The target was Biogenesis of lysosome-related organelles complex 1 subunit 7, from Pneumocystis.

Target sequence, possibly one domain of the protein: MESQKNILNYLEKDHEISHSLHDLLDPLIKTMFLNLKNVYNTKKKLKEQLDCLIEKLKIYLDLVNSHVLEGIYSDCIQLKARIELIHKTFEEIKSRIEKCSILNQY

Starting minibinder sequence: MDKIEAVYPIFQIAADILFELIEFNDDVEDLEEILKKLEELKEIFKKLMEKFEKKAEGSEEKAELKAAEKSQDELFDELEEEVEEKIKKKKKK

Every structure and outcome described here came from computational prediction, not from experiment.

In the first round, leucine in place of the binder's Phe24 likely left complex formation unaffected. This loop phenylalanine had rested against target Val39, Lys43 and Phe90. Leucine kept Phe90, picked up Ile86 and made a backbone hydrogen bond to Lys43, while binder Asn25 and Glu33 lost polar links to the target. Gains and losses apparently balanced, and the starting sequence remained the working design.

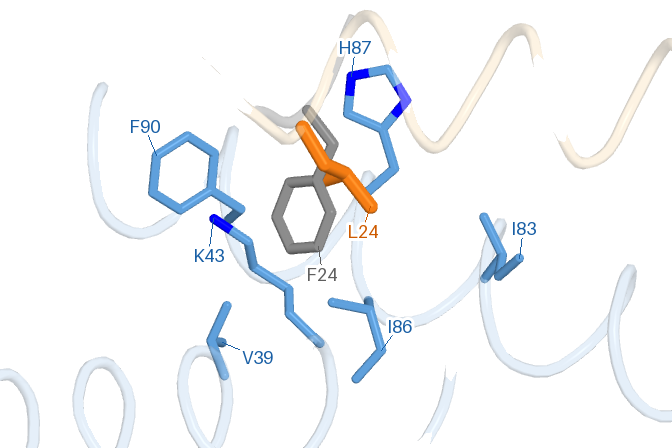
Leucine in place of Phe24 near target Val39, Lys43, Ile86 and Phe90, with the old side chain gray, the new one orange and target residues blue. Here and below, any dashes link polar atoms that lie close in one sampled model; only those that persist from model to model count as bonds in the text.

Probably, alanine in place of Lys92 left the binder holding the target just as tightly. Neither side chain at this third-helix position made lasting contact with the target, so removing the charge had little to disturb. The mutation was not kept.

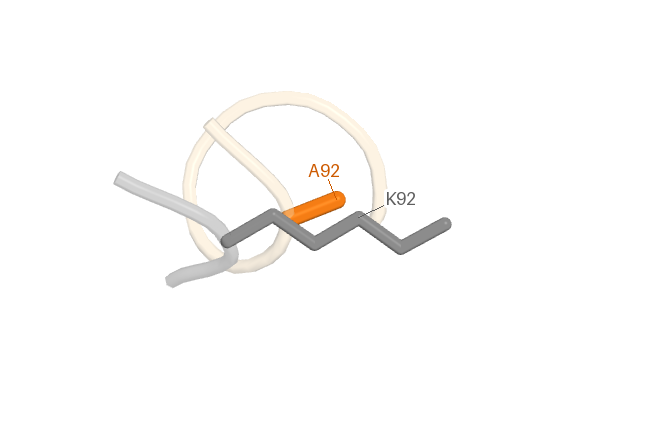
Alanine in place of Lys92, with no target residue near enough to draw.

Put simply, methionine in place of Ala6 was predicted to make the binder stick far more tightly. The alanine, in the first helix, had only grazed target Leu69. Methionine lay against Leu69, Glu70 and Tyr73, suggesting that its long, flexible, nonpolar side chain covered a surface alanine could not reach. Other contacts shifted too: binder Pro9 met target Tyr73 and binder Ile17 met target Leu46, while binder Val7 left target Tyr60. Met6 joined the working design.

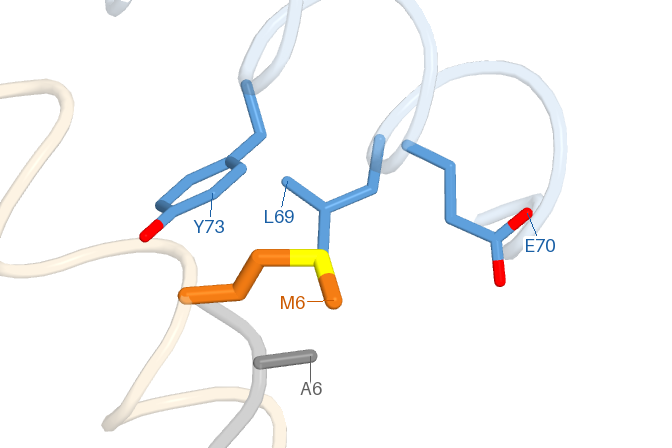
Methionine in place of Ala6, beside target Leu69, Glu70 and Tyr73.

With leucine in place of Ala14, the predicted interaction was disfavored. This first-helix alanine had lightly touched target Leu50 and Leu53, whereas leucine settled against Cys76. Binder Met6 and Pro9 both lost target Tyr73. The added bulk may have nudged the helix out of its earlier fit, so Ala14 stayed.

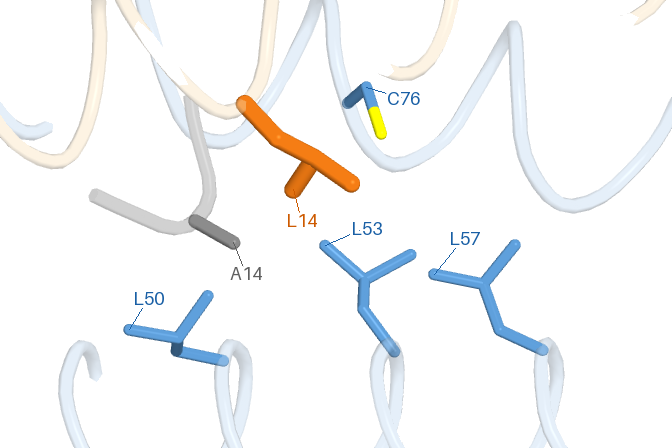
Leucine in place of Ala14, among target Leu50, Leu53, Leu57 and Cys76.

Carrying phenylalanine in place of Glu23, the binder matched the working design in prediction. Both residues at this loop position hydrogen-bonded to target Lys43 through the backbone, and the ring found no steady packing partner. Binder Phe24 and Asp26 picked up contacts near the target's N-terminus, without evident benefit. The working design was unchanged.

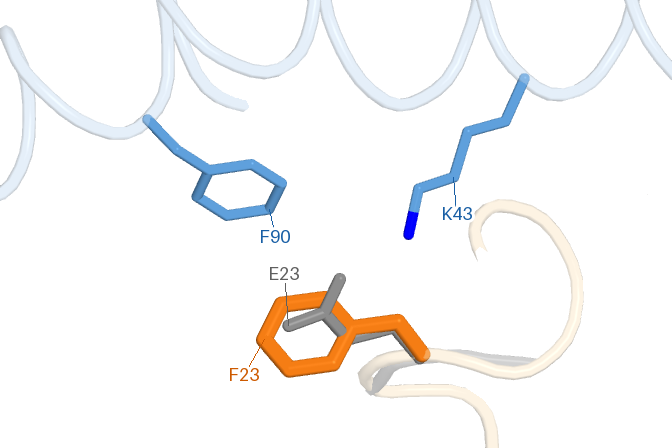
Phenylalanine in place of Glu23, near target Lys43 and Phe90.

Tryptophan in place of Glu20 likely disfavored complex formation. Late in the first helix, the glutamate had packed against target Ile83 and His87, hydrogen-bonded to His87 and made a backbone hydrogen bond to Lys43. Tryptophan lay against His87 and Phe90 but made neither bond, and binder Glu23 also lost its bond to Lys43. Aromatic packing seemed a poor exchange for these polar links, and Glu20 was retained.

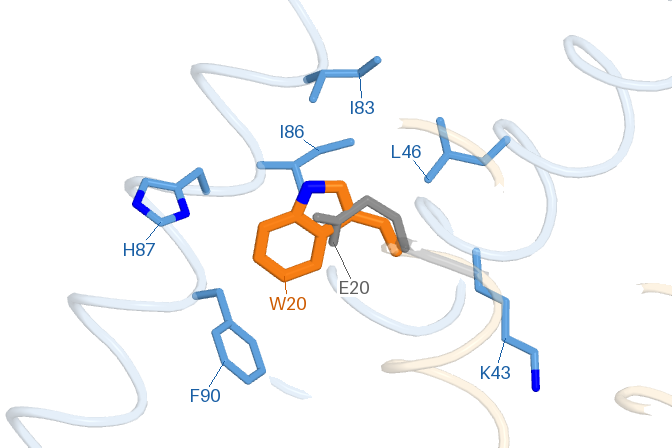
Tryptophan in place of Glu20, with target Lys43, Ile83, His87 and Phe90.

Probably, threonine in place of Met6 left the binder holding the target far less tightly. Threonine still touched target Leu69 and Tyr73 but no longer reached Glu70, and binder Pro9 lost Tyr73. It is short, polar and branched close to the backbone, which also suits a helix less well. Together with the alanine result, this suggested that the site rewarded a long nonpolar side chain. Met6 stayed.

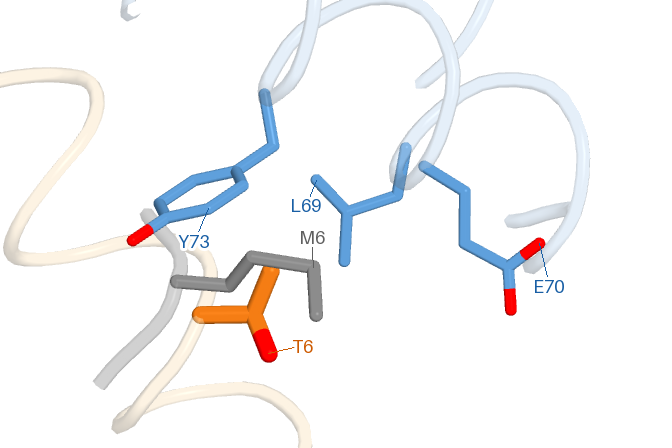
Threonine in place of Met6, beside target Leu69, Glu70 and Tyr73.

Put simply, aspartate in place of Glu23 was expected to make the binder stick just as before. The shorter acid preserved the backbone hydrogen bond to target Lys43, as one might expect of a bond that needs no side chain. The mutation was set aside.

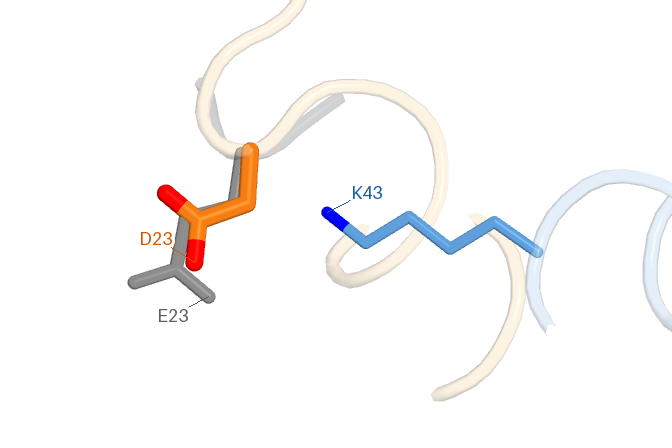
Aspartate in place of Glu23, next to target Lys43.

With tyrosine in place of Ile13, the predicted interaction was strongly disfavored. The isoleucine had sat on the first helix against target Cys76 and Lys80. The tyrosine variant could not be placed on the target with confidence, so its contacts offered no explanation. A long, rigid ring may simply have been too large here. Ile13 remained.

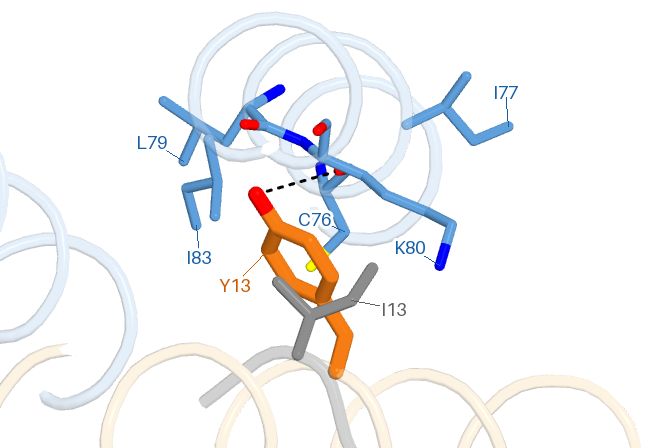
Tyrosine in place of Ile13, with target Cys76, Ile77, Leu79, Lys80 and Ile83.

Given glutamate in place of Pro9, the binder was predicted to outperform the working design. Proline had only packed against target Tyr73. Glutamate kept that contact, added a hydrogen bond to the tyrosine and formed a salt bridge with target Lys80. Removing a proline may also have steadied the first helix, since proline lacks the backbone NH used in helical hydrogen bonding. Glu9 was carried forward alongside Met6.

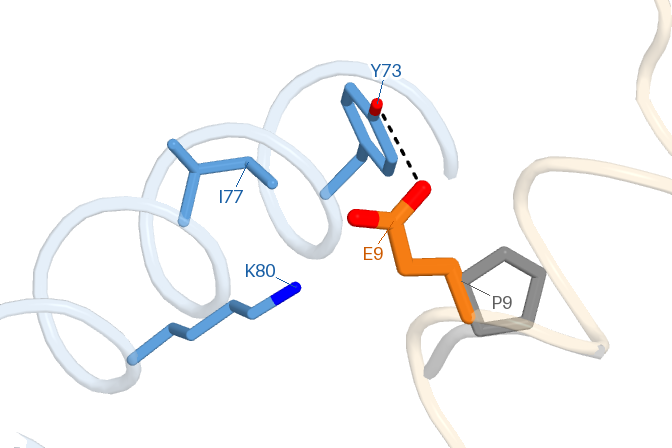
Glutamate in place of Pro9, near target Tyr73, Ile77 and Lys80.

Methionine in place of Leu21 likely disfavored complex formation by a wide margin. At the end of the first helix, leucine had rested against target Lys43 and Lys47, whose long stems offer nonpolar surface. Methionine shifted to Lys47 and Leu50. Binder Glu20 and Glu23 lost their backbone hydrogen bonds to target Lys43, though binder Phe24 gained one. Leucine's branched shape may have seated this stretch better, and it was kept.

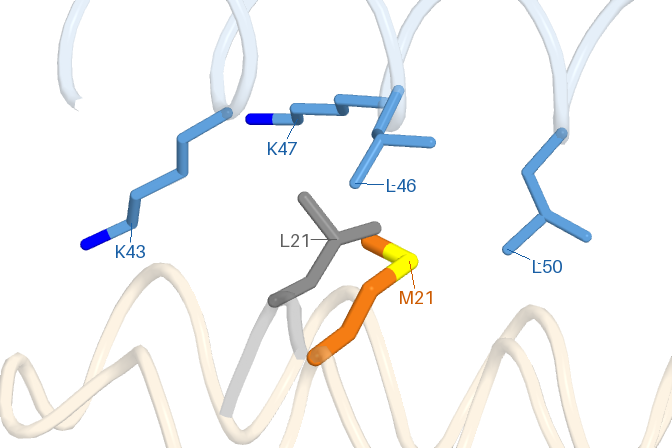
Methionine in place of Leu21, among target Lys43, Leu46, Lys47 and Leu50.

Probably, asparagine in place of Lys93 left the binder holding the target about as tightly as before. Neither version of this terminal residue engaged the target steadily, and the contact shifts elsewhere made no evident difference. The mutation was not adopted.

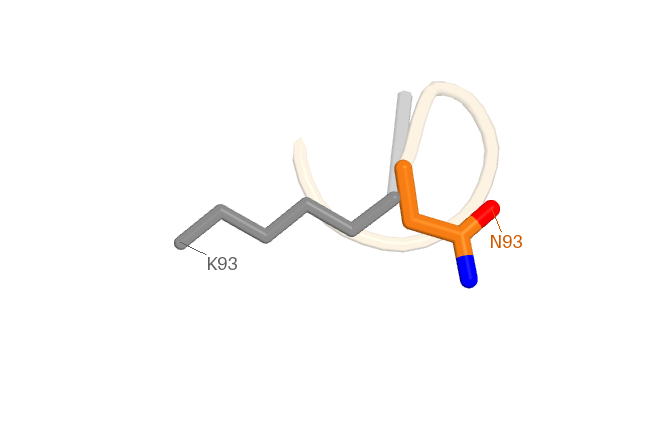
Asparagine in place of Lys93, with no target residue close enough to show.

Phenylalanine in place of Glu23 was then tried on the design containing Glu9, and, put simply, was predicted to make it stick more tightly. The backbone hydrogen bond to target Lys43 persisted, and this time the ring nestled against His87, Phe90, Glu91 and Lys94. Binder Phe24 gave up target Phe90 and gained Ile97, while binder Phe19 reached target His87.

The new packing plausibly supplied the gain. The only sequence difference from the earlier, neutral attempt was the distant Glu9, which may have altered how the helix presented the loop, although the contacts did not establish this. Phe23 entered the working design.

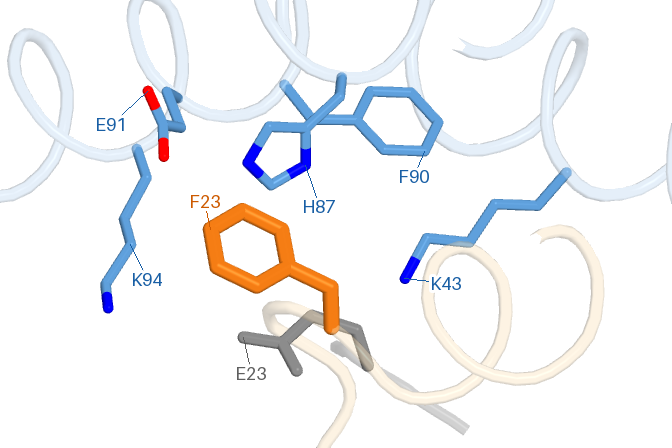
Phenylalanine in place of Glu23, with target Lys43, His87, Phe90, Glu91 and Lys94.

With tryptophan in place of Leu48, the predicted interaction was heavily disfavored. This second-helix leucine had packed against target Tyr60 and Leu61. Tryptophan kept both and added packing and a hydrogen bond to the backbone of Leu57. Farther away, however, binder Asp16, Phe19 and Leu21 lost contacts with target Ile83, His87 and Lys43, respectively. The large ring perhaps tilted the binder, a reminder that local gains can cost the overall fit. Leu48 stayed.

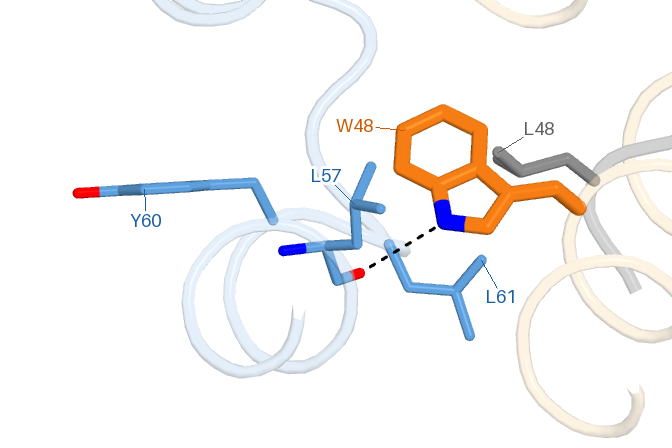
Tryptophan in place of Leu48, beside target Leu57, Tyr60 and Leu61.

Bearing methionine in place of Phe24, the binder was predicted to underperform the working design. The loop phenylalanine had been lying against target Lys94 and Ile97. Methionine turned toward Thr42, Lys43 and Phe90, and binder Leu21 lost its hold on Lys43. Since leucine had been tolerated here earlier, the cost may have been specific to methionine or to the loop as arranged around Phe23. Phe24 was retained.

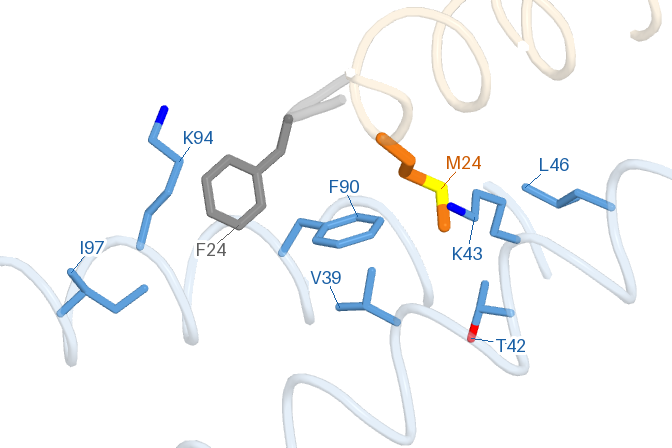
Methionine in place of Phe24, with target Thr42, Lys43, Phe90, Lys94 and Ile97.

Isoleucine in place of Leu18 likely left complex formation unaffected. Both isomers packed from the first helix onto target Leu50, which apparently accepted either nonpolar shape. Leu18 was left in place.

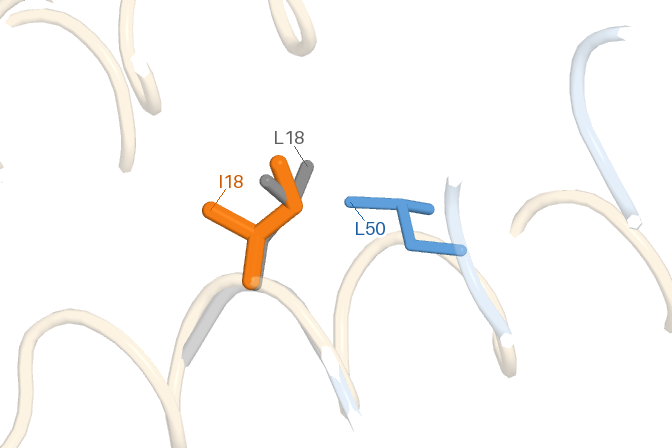
Isoleucine in place of Leu18, next to target Leu50.

The best design overall thus carried methionine in place of Ala6, glutamate in place of Pro9 and phenylalanine in place of Glu23. It was predicted to bind far better than the starting sequence, with a confidently modelled interface.

Final binder sequence: MDKIEMVYEIFQIAADILFELIFFNDDVEDLEEILKKLEELKEIFKKLMEKFEKKAEGSEEKAELKAAEKSQDELFDELEEEVEEKIKKKKKK

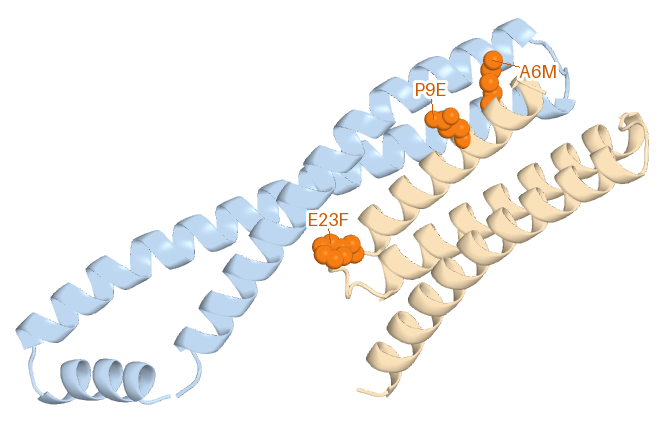
The whole final complex, with the target pale blue, the binder pale orange and the side chains that differ from the start as orange spheres.

For this target, the predictions favored a first helix with a long nonpolar side chain at binder position 6, covering target Leu69, Glu70 and Tyr73, and an acid at position 9, pairing with target Tyr73 and Lys80. Binder Ile10, Ile13 and Ile17 supplied aliphatic packing along the target's helices, with a small alanine preferred at position 14. Farther along, the models favored binder Glu20 hydrogen-bonding to target His87 and binder Leu21 resting on target Lys43 and Lys47. With Glu9 present, they also favored phenylalanines at binder positions 23 and 24, covering the target surface from His87 to Ile97.

On the second helix, binder Leu41, Ile44 and Leu48 met the target's nonpolar strip from Ile54 to Leu61. Binder Asp30, Lys37 and Glu40 formed salt bridges with target Lys47, Asp51 and Lys58, respectively, though their value went untested. The predictions argued against a short side chain at binder position 6, extra bulk at 13, 14, 20 and 48, and methionine at 21 or 24, while the mutations tried at 18, 92 and 93 made little difference.